Antibody Fv design against a peptidase inhibitor I78 family protein

Target sequence: MAPTQGSQDTPDRYVGLDAESAERQAHDRGWSTVRQLPPGAIITMEYRAGRLNFEVRDGTVTRAWKG

Starting Fv, numbered sequentially along each chain: VH: QVQLPESGPRLVKPSETLSLTCSVSGESVSSRNYIWTWIRQHPGKGLEWIGNILYTGETQYSPSLKTRLTISIDTSKNQFYLRLNSATAADTAVYYCARISVNRDGPFDYVDGMDVWGQGTTVTVSS VL: DIVMTQSPLSLPVTPGEPASISCRSSQSLVLDGDNNYLDWYLQKPGQSPQLLIYLASNRFSGVPDRFSGSGSGTYFTLKISRVEAEDVGVYYCMQDLAAPITFGQGTKVEIK

Computed backbone of the complex, before any changes:
Amino acid sequence: MAPTQGSQDTPDRYVGLDAESAERQAHDRGWSTVRQLPPGAIITMEYRAGRLNFEVRDGTVTRAWKG
Amino acid sequence: QVQLPESGPRLVKPSETLSLTCSVSGESVSSRNYIWTWIRQHPGKGLEWIGNILYTGETQYSPSLKTRLTISIDTSKNQFYLRLNSATAADTAVYYCARISVNRDGPFDYVDGMDVWGQGTTVTVSS
Amino acid sequence: DIVMTQSPLSLPVTPGEPASISCRSSQSLVLDGDNNYLDWYLQKPGQSPQLLIYLASNRFSGVPDRFSGSGSGTYFTLKISRVEAEDVGVYYCMQDLAAPITFGQGTKVEIK
């Protein structure tokens, strides 16, 4: 089966990591898209399979969620 | 033709609640392609963002107004609303509703800007 | 808050001549690749603002091709290749990268 490997991951593991390193690790774990967002980003509730979202402050992941 | 007329009382007394309605026609407030927004413009001044609401009810508010501000949506009436409590003369402005277009082409969601605006309604806060 | 600073604040123009307005942001407006979350709006006298340019350089539907936007990161320019009388009003840049959404102070363009 083409995997939903990213969706099996636990986004919280990326919190506190350097954003560049976290994105590389996320791709290695099967996330097809990583979106790095500033605090307060203007976004919708659109859910995308295989996408992992990071809120990034000063180069560090402060929140992570799938969708 | 999408239209966003604003309505509500034009005169508000200090300490009372400023309440406005944006009536959306030609498009559904339930559309996931848009974010609904309130903007105001003080006399002789520039534009100030008040806040956003999505069809889901999720909101983002200007930090300077957050403690007094409620934005809400009624999908059955195809309207969204602004309530600003404890009004003062500093709230005197022209109030606009607008929509922010969201583009979902490709792997990211982009906001394309406020592509439709209401005509604006003047609200005066005065004793 | 991302501060948006426009220059000039007042721009008298002669019809037929070019005009240029700049906008600086206190933070980069680039997100996810190369998109710059910078818009330009025109508010004609007595009217609501109208969208001219989105994502720094894309003309909105119906906007004449004499309007163009350029720039990236923290510095952006709106150009009018040949000003017409109908182009008078106040021009605003705006960022919608992050809440609070913020506008520049406005540039009043008027015929001299």

All structures and outcomes here are computed, and none is measured.

Trial 1 makes heavy-chain R32→H in CDR-H1, where the arginine forms a salt bridge with target E46. By the model's reckoning, the variant is a stronger binder than the starting design, and it becomes the parent. H32 hydrogen-bonds to E46 and lies against it, so a close polar fit may serve better here than a long, flexible charged side chain.

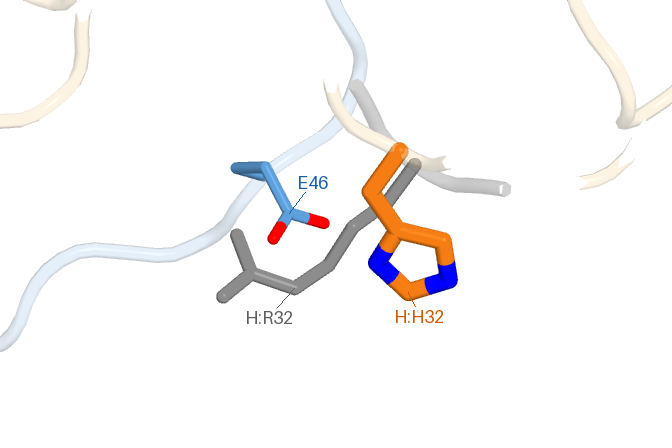
Heavy-chain R32→H beside target E46, with the old side chain gray, the new one orange and target residues blue. In every panel, a dashed line is a polar contact in that particular model; the text follows the consensus of the predictions, so the two can differ.

Trial 2 examines light-chain A98→Y in CDR-L3, where the alanine grazes the target loop from P38 to I42. Predicted binding is greatly diminished. The model cannot place the variant with confidence, but a plausible cause is lack of room for a ring so near the loop.

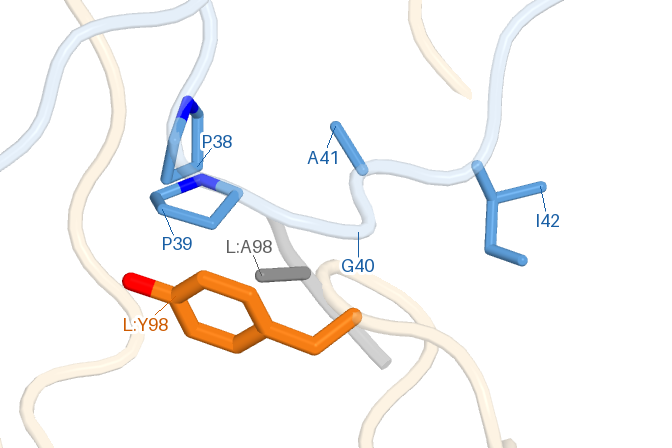
Light-chain A98→Y with target P38 to I42.

Trial 3 pairs heavy-chain P107→V in CDR-H3 with light-chain D32→E in CDR-L1. The proline's backbone hydrogen-bonds to target R51, and the aspartate brushes target R35. The modelled association is disfavored relative to the parent. No reliable pose emerges; removing proline may loosen CDR-H3, but either substitution could be responsible.

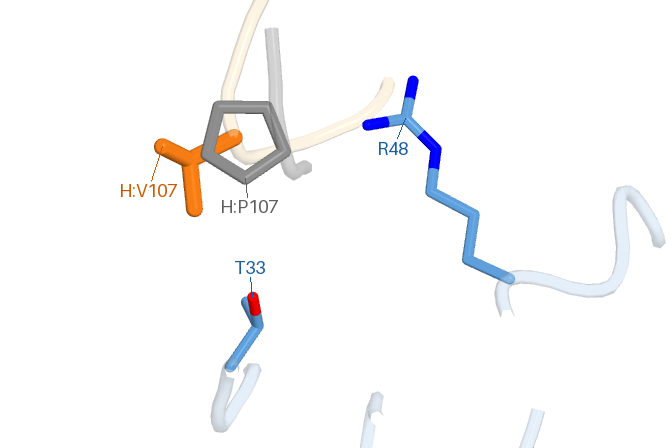
Heavy-chain P107→V with target T33 and R48.

Trial 4 takes light-chain D32→E alone, lengthening the acid that brushes target R35. The variant is predicted to bind more weakly than the parent. E32 only skims target R35 and Q36, gaining no salt bridge. These contacts do not explain the loss, though this substitution could account for at least part of the previous result.

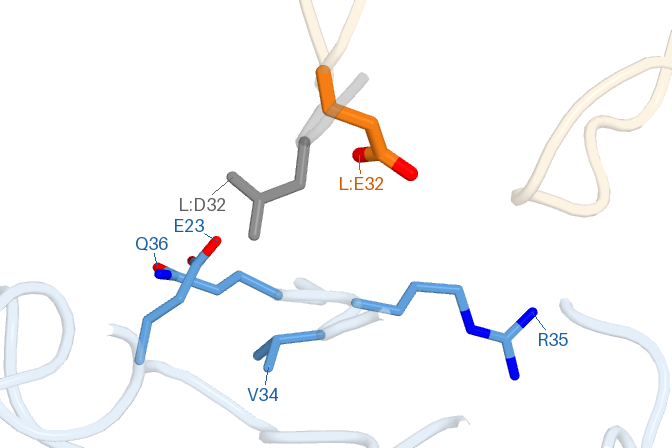
Light-chain D32→E with target E23, V34, R35 and Q36.

Trial 5 examines heavy-chain I35→L in CDR-H1, where the isoleucine rests on target T44. Computed binding is diminished. L35 makes only faint contact with target I42 and I43. Heavy-chain L54 also leaves T44 and Q60 loses its hydrogen bond to target G40, while P107 gains a backbone bond to target R48. In this parent, the different branching seems to unsettle neighboring contacts.

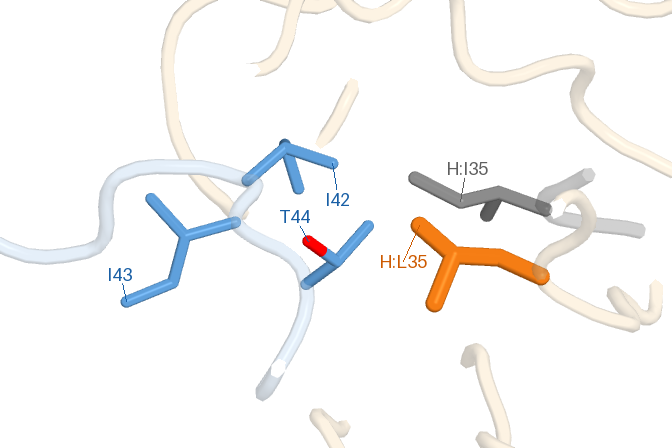
Heavy-chain I35→L with target I42, I43 and T44.

Trial 6 combines heavy-chain R104→K in CDR-H3 with light-chain D96→L in CDR-L3. The arginine hydrogen-bonds to target T44 and lies against E46, while the aspartate is at the fringe of target I42. The predicted association is favored over the parent, and both substitutions carry forward. K104 keeps the T44 bond, forms a salt bridge with E46 and makes a backbone bond to target R48, while L96 remains marginal. Heavy-chain E58 loses contact with target M45, and light-chain L97 its backbone bond to I42. Better charge pairing and removal of an acid near a hydrophobic residue could each help; the trial does not separate them.

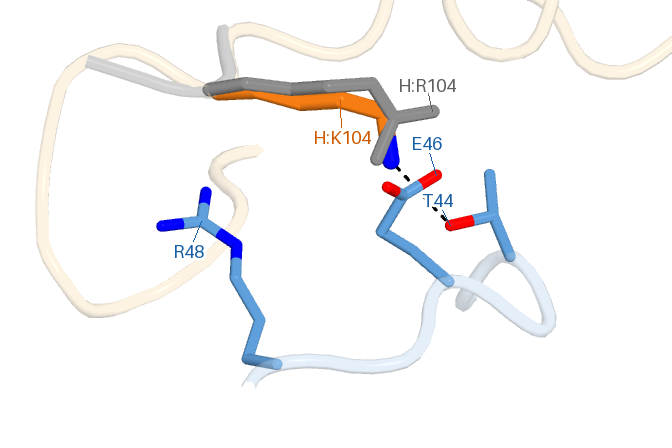
Heavy-chain R104→K with target T44, E46 and R48.

Trial 7 makes heavy-chain I35→L together with L54→V in CDR-H2. In this parent, I35 covers target I42, I43 and T44, and L54 sits against T44 and M45. By the model's reckoning, the variant is about as good a binder as the parent, which stays. L35 now keeps all its packing partners, whereas V54 hardly reaches the target. Heavy-chain E58 regains M45, but H32 loses its bond to target E46 and V102 leaves T44. The cost of leucine at 35 appears to depend on its surroundings.

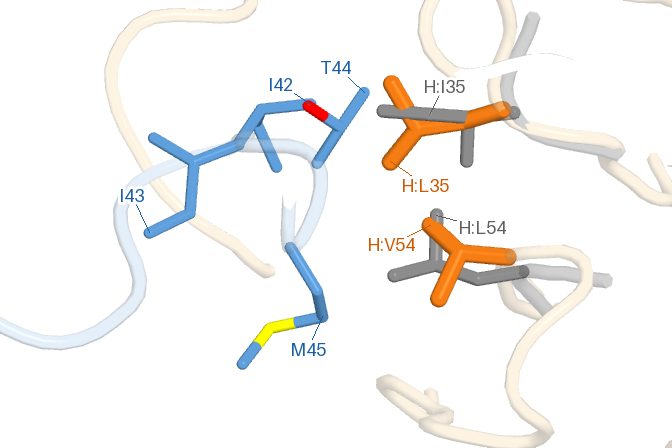
Heavy-chain I35→L and L54→V with target I42 to M45.

Trial 8 examines heavy-chain L54→K, replacing the leucine that lies on target T44 and M45. Modelled binding is sharply diminished. K54 hydrogen-bonds to the backbone of target I43 and still meets T44, but no longer packs against M45. The new bond probably cannot repay the cost of placing a charge in a largely nonpolar patch.

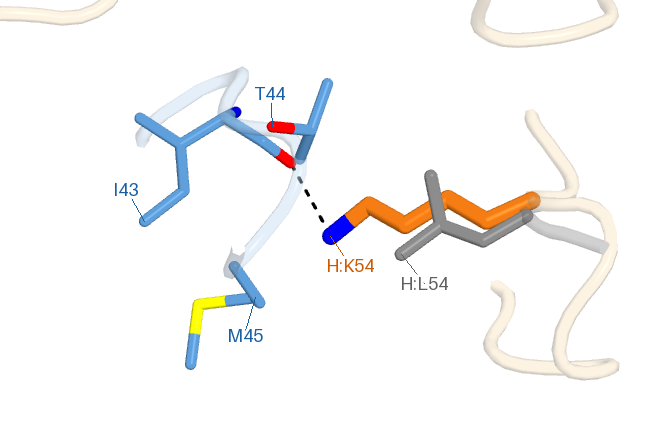
Heavy-chain L54→K with target I43, T44 and M45.

Trial 9 pairs heavy-chain N52→V in CDR-H2 with light-chain L96→V. Both original residues lightly touch target I42. The computed association is disfavored relative to the parent. V52 has no stable target contact, and V96 stays peripheral. Light-chain L97 recovers its backbone bond to I42, but heavy-chain Q60 loses its bond to target A41 and D109 approaches the like-charged target E46. These indirect shifts may explain the loss, which cannot be assigned to either substitution.

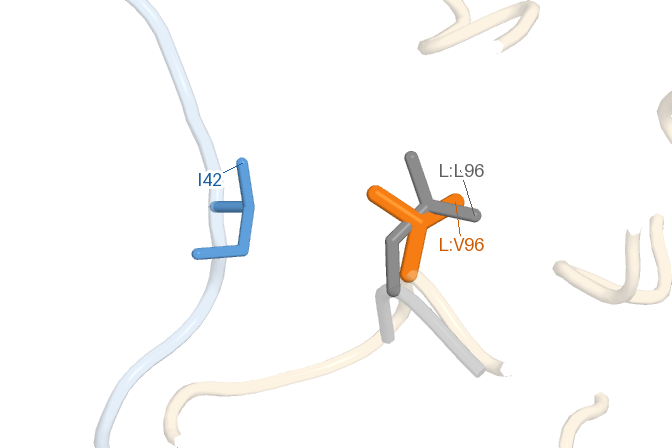
Light-chain L96→V with target I42.

Trial 10 makes light-chain D32→S and Y37→F, both in CDR-L1. The aspartate grazes target R35, and the tyrosine has no lasting target contact. The variant is predicted to be a stronger binder and becomes the parent. S32 only skims target Q36, and F37 stays off the target. The main changes are in heavy-chain CDR-H3: P107 settles on target T33 and F108 gains a backbone bond to R51. Meanwhile, K104 loses its bonds to target T44 and R48 and lies near the positive charge of R48, and D109 loses a salt bridge to R35. The pair may act by reseating this loop, though the mixed contacts leave the cause uncertain.

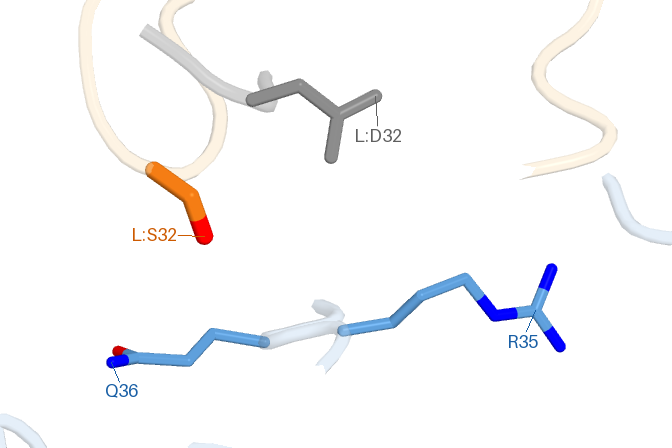
Light-chain D32→S with target R35 and Q36.

Trial 11 examines light-chain S32→D with L96→Q, at positions that brush target Q36 and I42 respectively. Predicted binding is diminished. The new residues keep the same faint contacts, and heavy-chain D109 presses against target E46. The result fits a preference for an uncharged residue at 32, a nonpolar one at 96, or both.

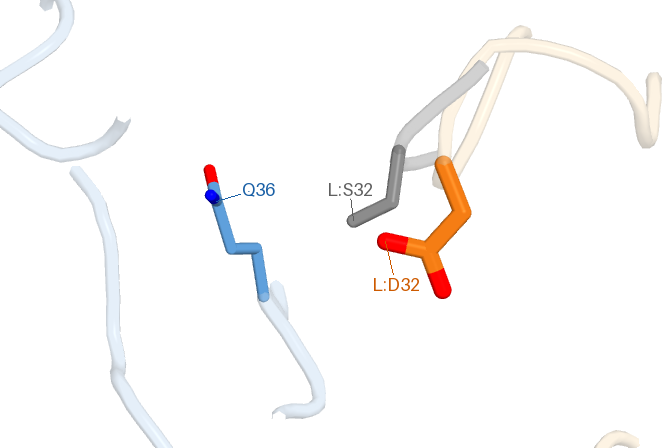
Light-chain S32→D with target Q36.

Trial 12 combines heavy-chain L54→Y with F108→V. L54 rests on target T44 and M45, while F108 packs against target T33 and R35 and makes backbone bonds to R35 and R51. The modelled association is strongly disfavored relative to the parent. Y54 keeps only M45, and V108 only its packing on R35. Heavy-chain Y55 and T56 reach M45, but H32 and I35 lose their packing on target E46 and T44. A larger residue at one site and a smaller one at the other probably shift the whole fit.

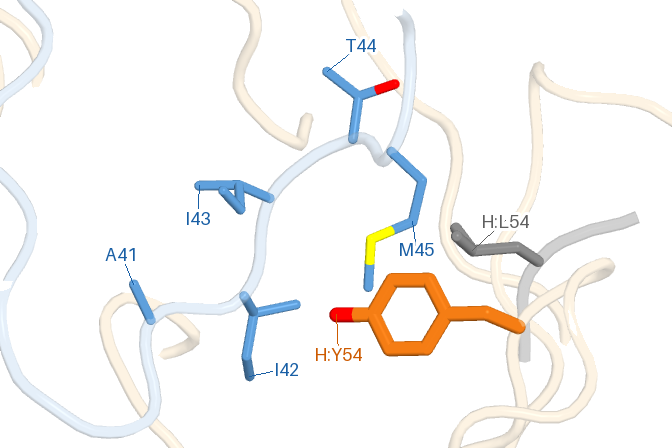
Heavy-chain L54→Y with target A41 to M45.

Trial 13 pairs heavy-chain I35→V with light-chain L96→F. I35 spans target I42 to T44, and L96 just reaches I42. By the model's reckoning, the variant is a much weaker binder than the parent. V35 retains only a faint contact with T44, F96 adds no packing, and light-chain L31 picks up target Q36. Lost coverage at 35 is a likely contributor, although the bulkier ring at 96 may also interfere.

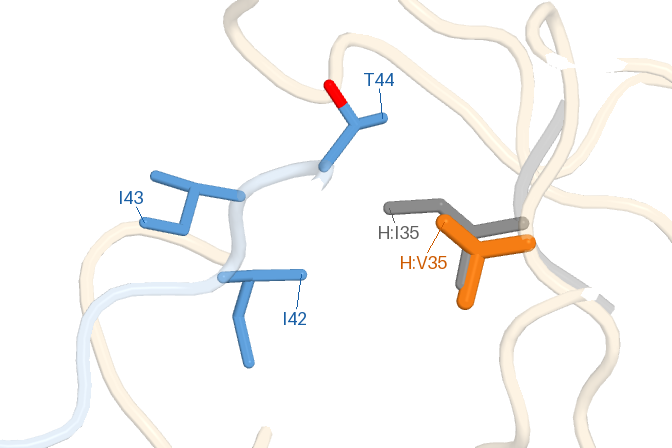
Heavy-chain I35→V with target I42, I43 and T44.

Trial 14 examines heavy-chain F108→W with D109→S. F108 engages target T33, R35 and R51, and D109 forms salt bridges with R48 and R51. Computed binding is greatly diminished. W108 holds only R35, and S109 trades the salt bridges for hydrogen bonds to target E46 and R48. Heavy-chain P107 also leaves T33. Both the lost charge pairing and the altered ring fit could contribute.

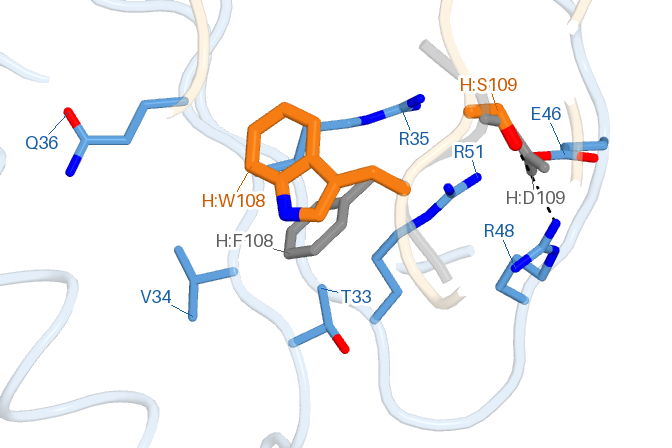
Heavy-chain F108→W and D109→S with target T33 to Q36, E46, R48 and R51.

Trial 15 makes light-chain I101→L in CDR-L3, where the isoleucine sits against target I42. The predicted association is disfavored relative to the parent. L101 still packs on I42, so the contacts offer no explanation; side-chain shape may matter.

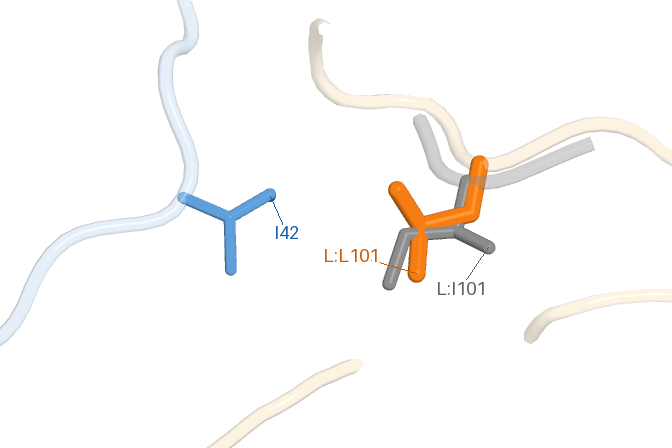
Light-chain I101→L with target I42.

Trial 16 makes heavy-chain I100→N in CDR-H3, where the isoleucine only grazes target I42. The variant is predicted to bind far more weakly than the parent. N100 has no steady target contact, and heavy-chain D109 moves against target E46. So large a loss suggests that the isoleucine supports the loop's shape in a way a polar residue cannot.

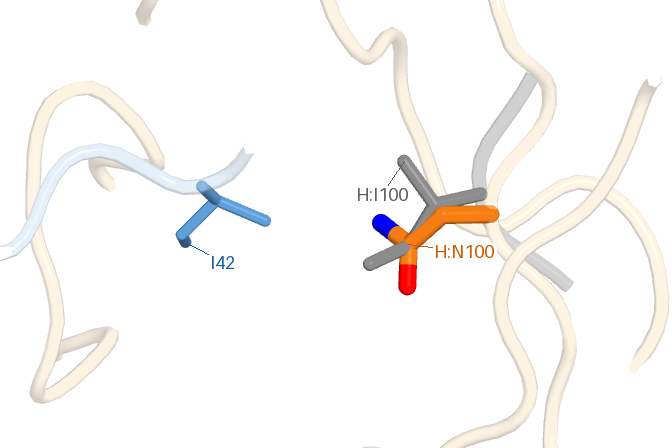
Heavy-chain I100→N with target I42.

The best design comes from trial 10 and carries heavy-chain R32→H and R104→K with light-chain D32→S, Y37→F and D96→L. It is predicted to bind far better than the starting design, with moderate confidence in the modelled interface.

Final sequence: VH: QVQLPESGPRLVKPSETLSLTCSVSGESVSSHNYIWTWIRQHPGKGLEWIGNILYTGETQYSPSLKTRLTISIDTSKNQFYLRLNSATAADTAVYYCARISVNKDGPFDYVDGMDVWGQGTTVTVSS VL: DIVMTQSPLSLPVTPGEPASISCRSSQSLVLSGDNNFLDWYLQKPGQSPQLLIYLASNRFSGVPDRFSGSGSGTYFTLKISRVEAEDVGVYYCMQLLAAPITFGQGTKVEIK

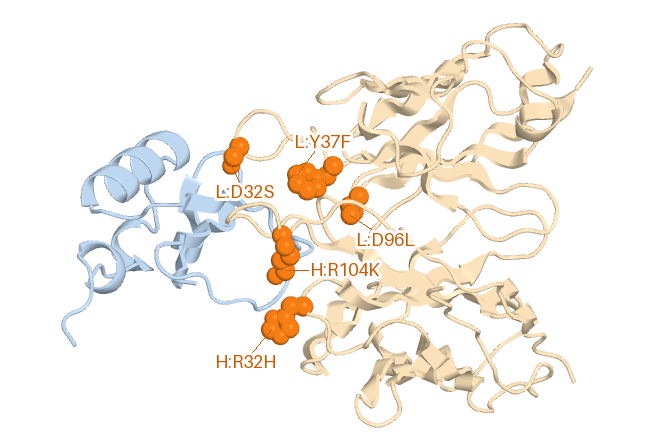
The final complex, with the target pale blue, the binder pale orange and side chains that differ from the start as orange spheres.

The predictions favor closely fitted aliphatic side chains over target I42 to M45: heavy-chain I35, L54, V102 and V111 and light-chain I101, with heavy-chain I100 probably in support. At target L37 to A41, they favor packing by light-chain L31 and L97, a small residue at light-chain 98, and hydrogen bonds to the target backbone from heavy-chain Q60 and light-chain A99.

On the charged side, the favored design meets target E46 with heavy-chain H32 and K104, and target R48 and R51 with D109. Heavy-chain P107 and F108 cover target T33 and R35 and add backbone bonds. Light-chain S32, F37 and L96 belong to favored pairs, with their individual contributions unresolved.

The predictions argue against lysine at heavy-chain 54, asparagine at heavy-chain 100, tyrosine at light-chain 98 and glutamate at light-chain 32. Variants that also alter a second position give reason for caution about shrinking heavy-chain I35 or replacing F108 or D109. Even exchanging isoleucine for leucine near target I42 can lower predicted binding.